Designing a minibinder against ATP synthase subunit delta

The target is ATP synthase subunit delta from Erysipelotrichaceae.

Target sequence: MVDKSLPFAQALLSIGQESGQEDAFLENLVTVKEVFKENPQLASVMNHPAISNAEKEKMLLEIFNNDFNGSFVDFLKVVCRHSMAGSLPSIADDYSQLLDESRHIQTVKVTTAAPLDEMQKQKLAVVLEQKLGGKVKLQCSIDEKLIAGMRIQTEDSVMDATYLGQLNKMKEQLSRS

Starting binder sequence: SKFQARVYNVLIEAYRLLIAKTLAMDENAEDDSDDERRRKRRLKKELLAEYGPQLPETKAQRKARLEEERRRNQ

All structures and all effects of sequence changes described here are computed predictions, and none has been measured.

What happens when the starting binder receives D31G/A49K/P53E/R65F? D31 lies in a loop and the other three in the second helix, and none is in steady contact with the target. This design is predicted to bind better and becomes the best design so far. The new residues make no steady contacts either, but three appear elsewhere: binder Y15 rests against target V45, and binder Y51 and Q54 form hydrogen bonds with target H48 and Q41, respectively. The substitutions may shift how the second helix sits, though no single one can be credited.

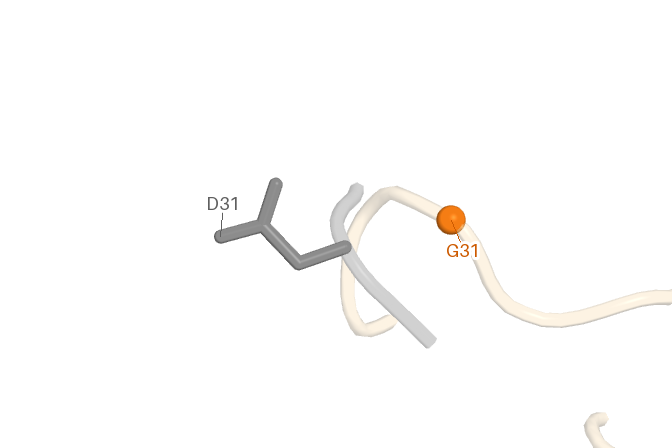
D31G, with the old binder laid onto the new pose, the old side chain gray and the new residue orange; target residues, blue in close-ups, are too distant to appear. Dashes in these pictures mark polar contacts in a single prediction; some don't hold up in repeat predictions, and the text doesn't count them.

How does the best design so far respond to F3K/R6N/V7T/Y51Q? In the binder's first helix, F3 lies against target T31, V35, I63, F64 and D67, and V7 against N39, L42 and I63. Binder R6 touches target I63, hydrogen bonds to its backbone and forms a salt bridge with D67, while Y51 bonds to target H48. The design is predicted to bind far worse. K3 pairs with target D67 but loses I63, N6 keeps only its packing against I63, T7 loses L42, and Q51 lets go of H48, which bonds to binder E50 instead. Binder K2, Q4 and Y15 also lose contacts. Placing polar groups on a largely hydrophobic patch is a likely cost, but the four effects cannot be separated.

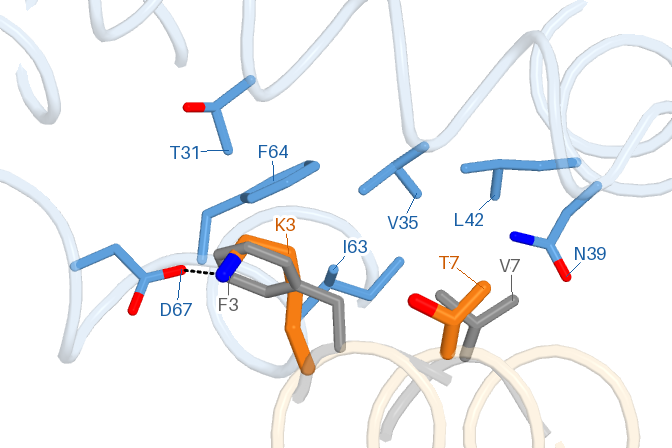
F3K and V7T beside target T31, V35, N39, L42, I63, F64 and D67.

What about F3Y/V10A/K21N/Y51F? Besides F3 and Y51, this changes two first-helix residues: V10, which meets target M59, E62 and I63, and K21, which touches target A50 and pairs with E55. Predicted binding is far worse. Y3 keeps all the neighbors of F3, but A10 loses target E62, N21 loses the salt bridge and only grazes A50, and F51 lacks the hydroxyl that bonded to H48. Binder L11 gains target V45, and binder E13 is no longer near target E62. The lost packing and polar bonds plausibly outweigh those changes.

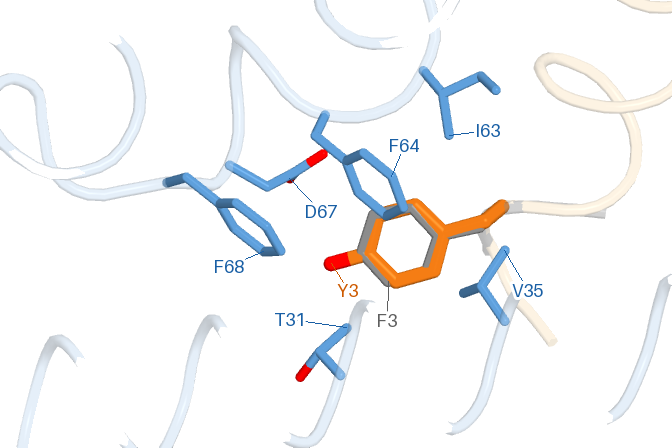
F3Y among target T31, V35, I63, F64, D67 and F68.

What does F3I do alone, replacing the ring that spans target T31, V35, I63, F64 and D67? The design is predicted to bind about as well, and the substitution is not kept. I3 touches only target D67, and binder K2 loses its salt bridge to that residue. The contacts do not explain so mild a result, which suggests that neither the ring nor that salt bridge is essential.

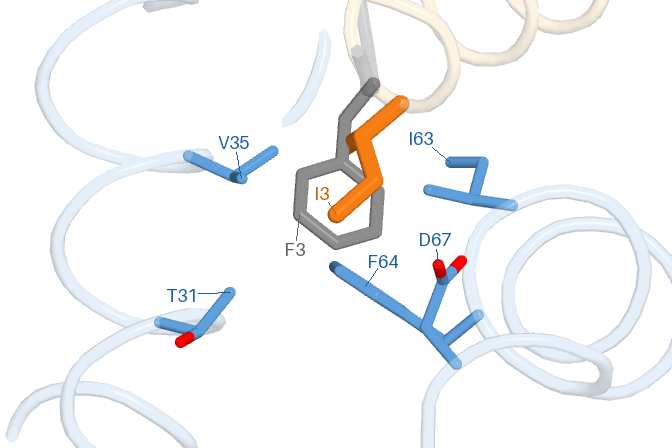
F3I with target T31, V35, I63, F64 and D67.

What if F3I comes as part of K2N/F3I/L18N/Q54N? Binder K2, in the opening loop, pairs with target D67, L18 in the first helix sits against target H48 and I51, and Q54 bonds to target Q41. This combination is predicted to bind far worse. N2 and N54 have no steady contacts, I3 again meets only D67, and N18 just brushes H48. Binder Y15 and Y51 lose their contacts, although R6 and K21 gain bonds to the target backbone. Since F3I alone is tolerated even without the K2 salt bridge, L18N and Q54N are the likelier causes.

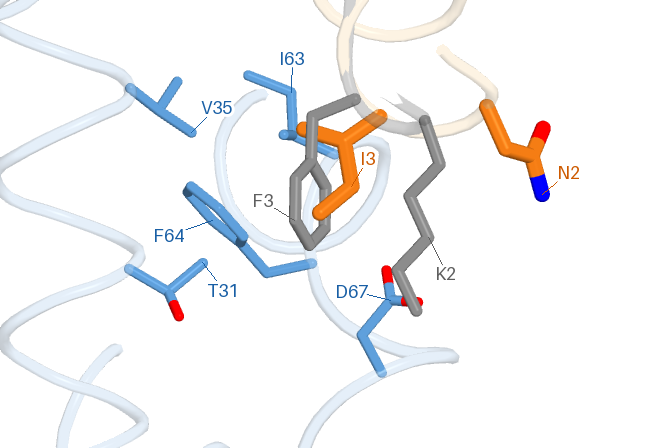
F3I and K2N near target T31, V35, I63, F64 and D67.

Does Q74N matter, at the binder's last residue, which has no steady target contact? Predicted binding is essentially unchanged, and Q74 stays. N74 makes no steady contact either, so shortening this amide probably leaves the interface alone.

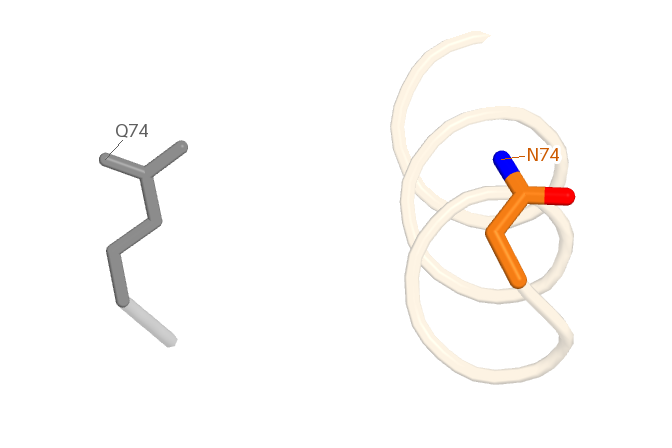
Q74N, with the old binder laid onto the new pose and no target residue near enough to draw.

How does V7A/L11Y/E13Q/K21L fare, with all four substitutions in the first helix? V7 contacts target N39, L42 and I63, and L11 contacts Q41 and L42. E13 sits near the like charge of target E62, and K21 meets A50 and E55. The design is predicted to bind far worse. It cannot be placed on the target with confidence, so its contacts are unknown. Shrinking V7 while enlarging L11 might spoil the fit around target L42, and leucine cannot replace the K21 salt bridge.

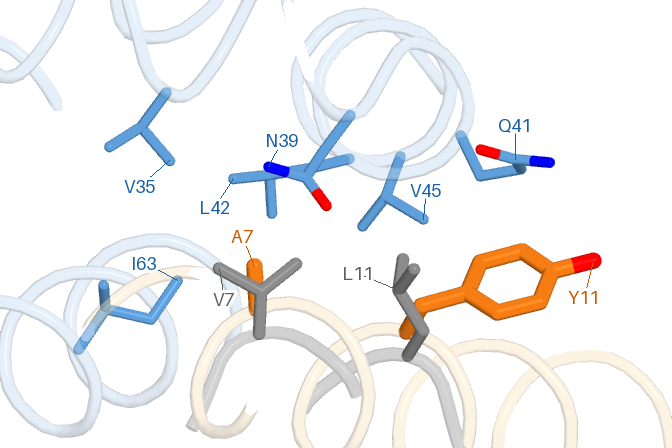
V7A and L11Y with target V35, N39, Q41, L42, V45 and I63.

What comes of R16E, a charge reversal at a first-helix position with no steady target contact? It is predicted to bind better, and joins the first four substitutions in the best design so far. E16 has no steady contact either, and binder Y15 loses its packing against target V45, so direct contacts offer no clear explanation. A change in charge balance within the binder is one possibility.

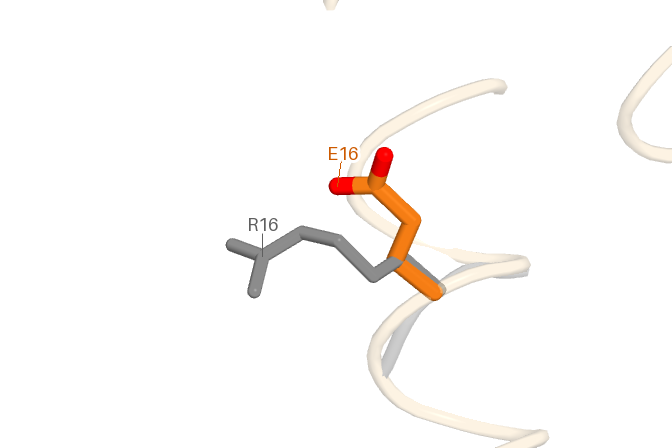
R16E, with no target residue close enough to show.

Does Q74N, still at a position without steady target contact, behave differently now that E16 is present? Again the design is predicted to bind about the same, and the substitution is left out. N74 finds no steady partner, consistent with a tail that contributes little.

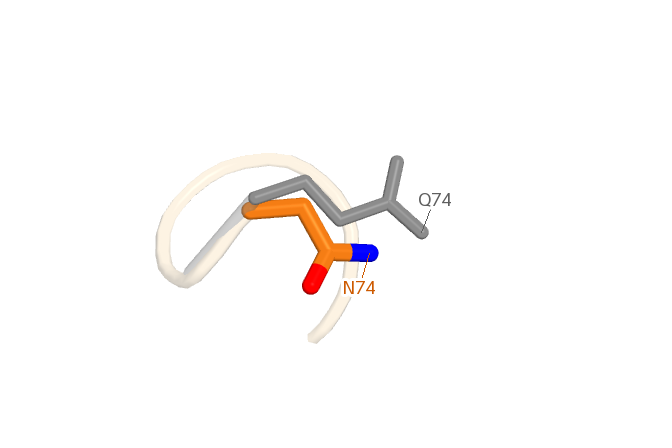
Q74N, with no target residue within drawing range.

What is the effect of E57Q, at a second-helix residue that makes no steady target contact? Predicted binding hardly moves, and E57 remains. Q57 does not engage the target either, which suggests that this charge matters little.

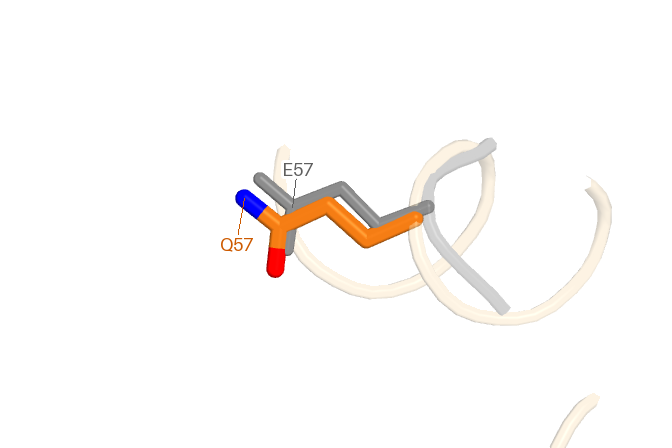
E57Q, with no target residue near enough to appear.

And R6K, where the binder's arginine touches target I63, bonds to its backbone and pairs with D67? The design is predicted to bind similarly, so R6 stays. K6 keeps the packing and the salt bridge but drops the backbone hydrogen bond, which therefore seems dispensable.

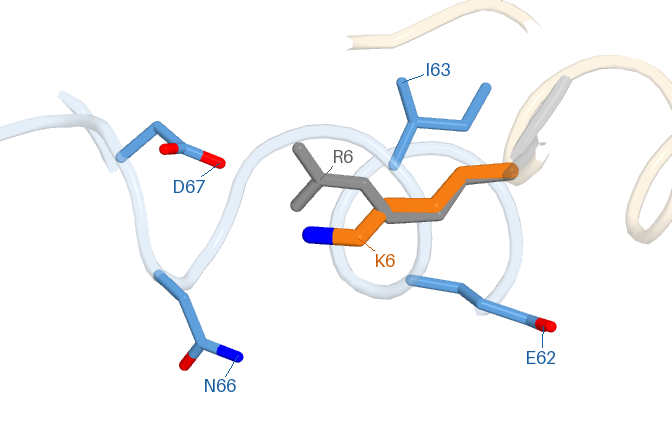
R6K beside target E62, I63, N66 and D67.

What does E30D change, at a binder loop position without steady target contact? It makes no appreciable difference to predicted binding and is not carried forward. D30 keeps the charge and likewise has no steady contact, probably leaving the target with the same surface to meet.

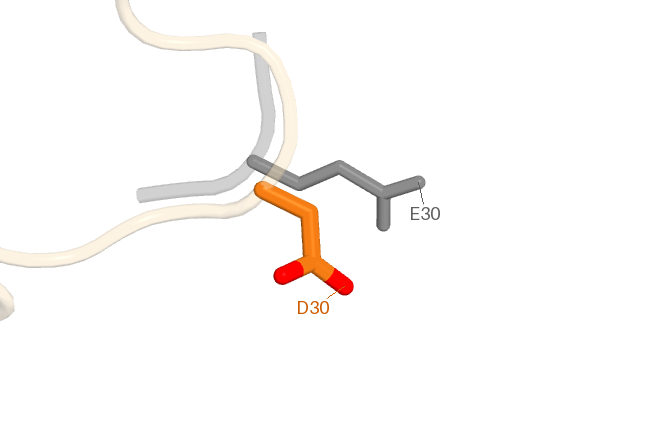
E30D, with the target too far away to be drawn.

How about E13D, which shortens the binder acid lying near target E62? Predicted binding stays level, and E13 is retained. D13 is still close to E62, so any repulsion presumably persists.

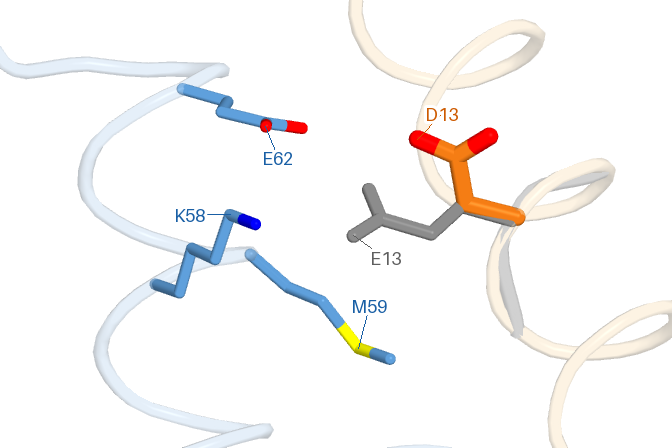
E13D near target K58, M59 and E62.

What happens with R6M, which removes the charge that pairs with target D67 and the group that bonds to the I63 backbone? This design is predicted to bind about as well as the best design so far, which keeps R6. M6 loses both polar interactions and lies against target E62 and I63. Taken with R6K, this suggests that a long side chain covering I63 is enough, or that the added packing offsets the lost salt bridge.

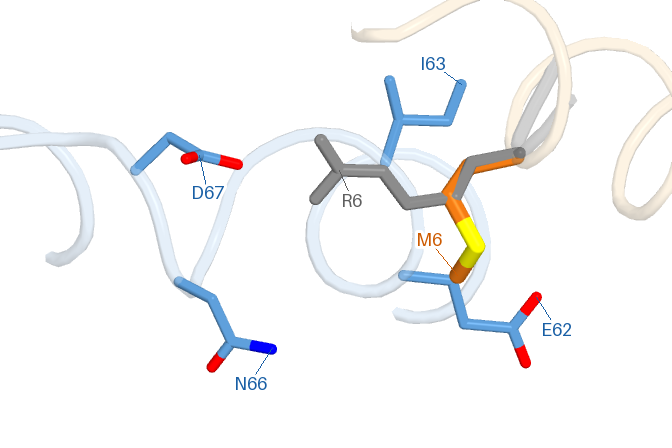
R6M with target E62, I63, N66 and D67.

What does L18F do, where the binder's leucine rests against target H48 and I51? The design is predicted to bind worse, and L18 stays. F18 keeps both neighbors and also reaches target V45, so more contact need not mean a better fit. The rigid ring may suit this spot less well than leucine does.

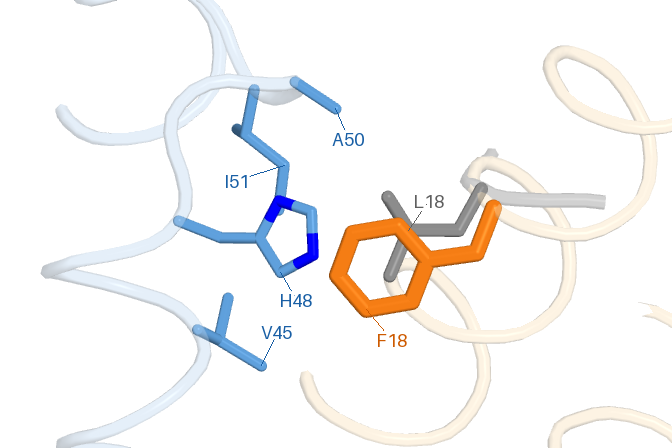
L18F among target V45, H48, A50 and I51.

Which design is best overall? It carries D31G/A49K/P53E/R65F plus R16E, is modelled with a confident interface, and is predicted to bind far better than the start.

Final binder sequence: SKFQARVYNVLIEAYELLIAKTLAMDENAEGDSDDERRRKRRLKKELLKEYGEQLPETKAQRKAFLEEERRRNQ

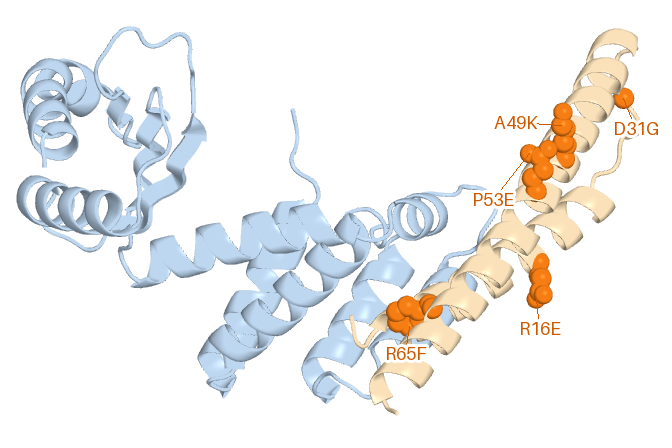
The final complex, with the target pale blue, the binder pale orange and the side chains that differ from the start as orange spheres.

What does this target want from a binder? The predictions favor a helix with an aliphatic face: V7, V10, L11 and A14 cover the patch formed by target L42, V45, M59 and I63, and L18 meets H48 and I51. Polar contacts line the rim, with binder Q4 bonding to target N39, K21 to A50 and E55, Y15 and Q54 to Q41, and Y51 to H48. Most of these positions are changed only in groups or not at all, so their individual worth is uncertain. Binder position 3 accepts phenylalanine or isoleucine, and position 6 accepts arginine, lysine or methionine.

The predictions disfavor phenylalanine at binder position 18, along with combinations that shrink the hydrophobic face or make it polar while removing rim contacts. They favor keeping that face intact and pairing it with E16 and the group G31, K49, E53 and F65, none of which steadily touches the target.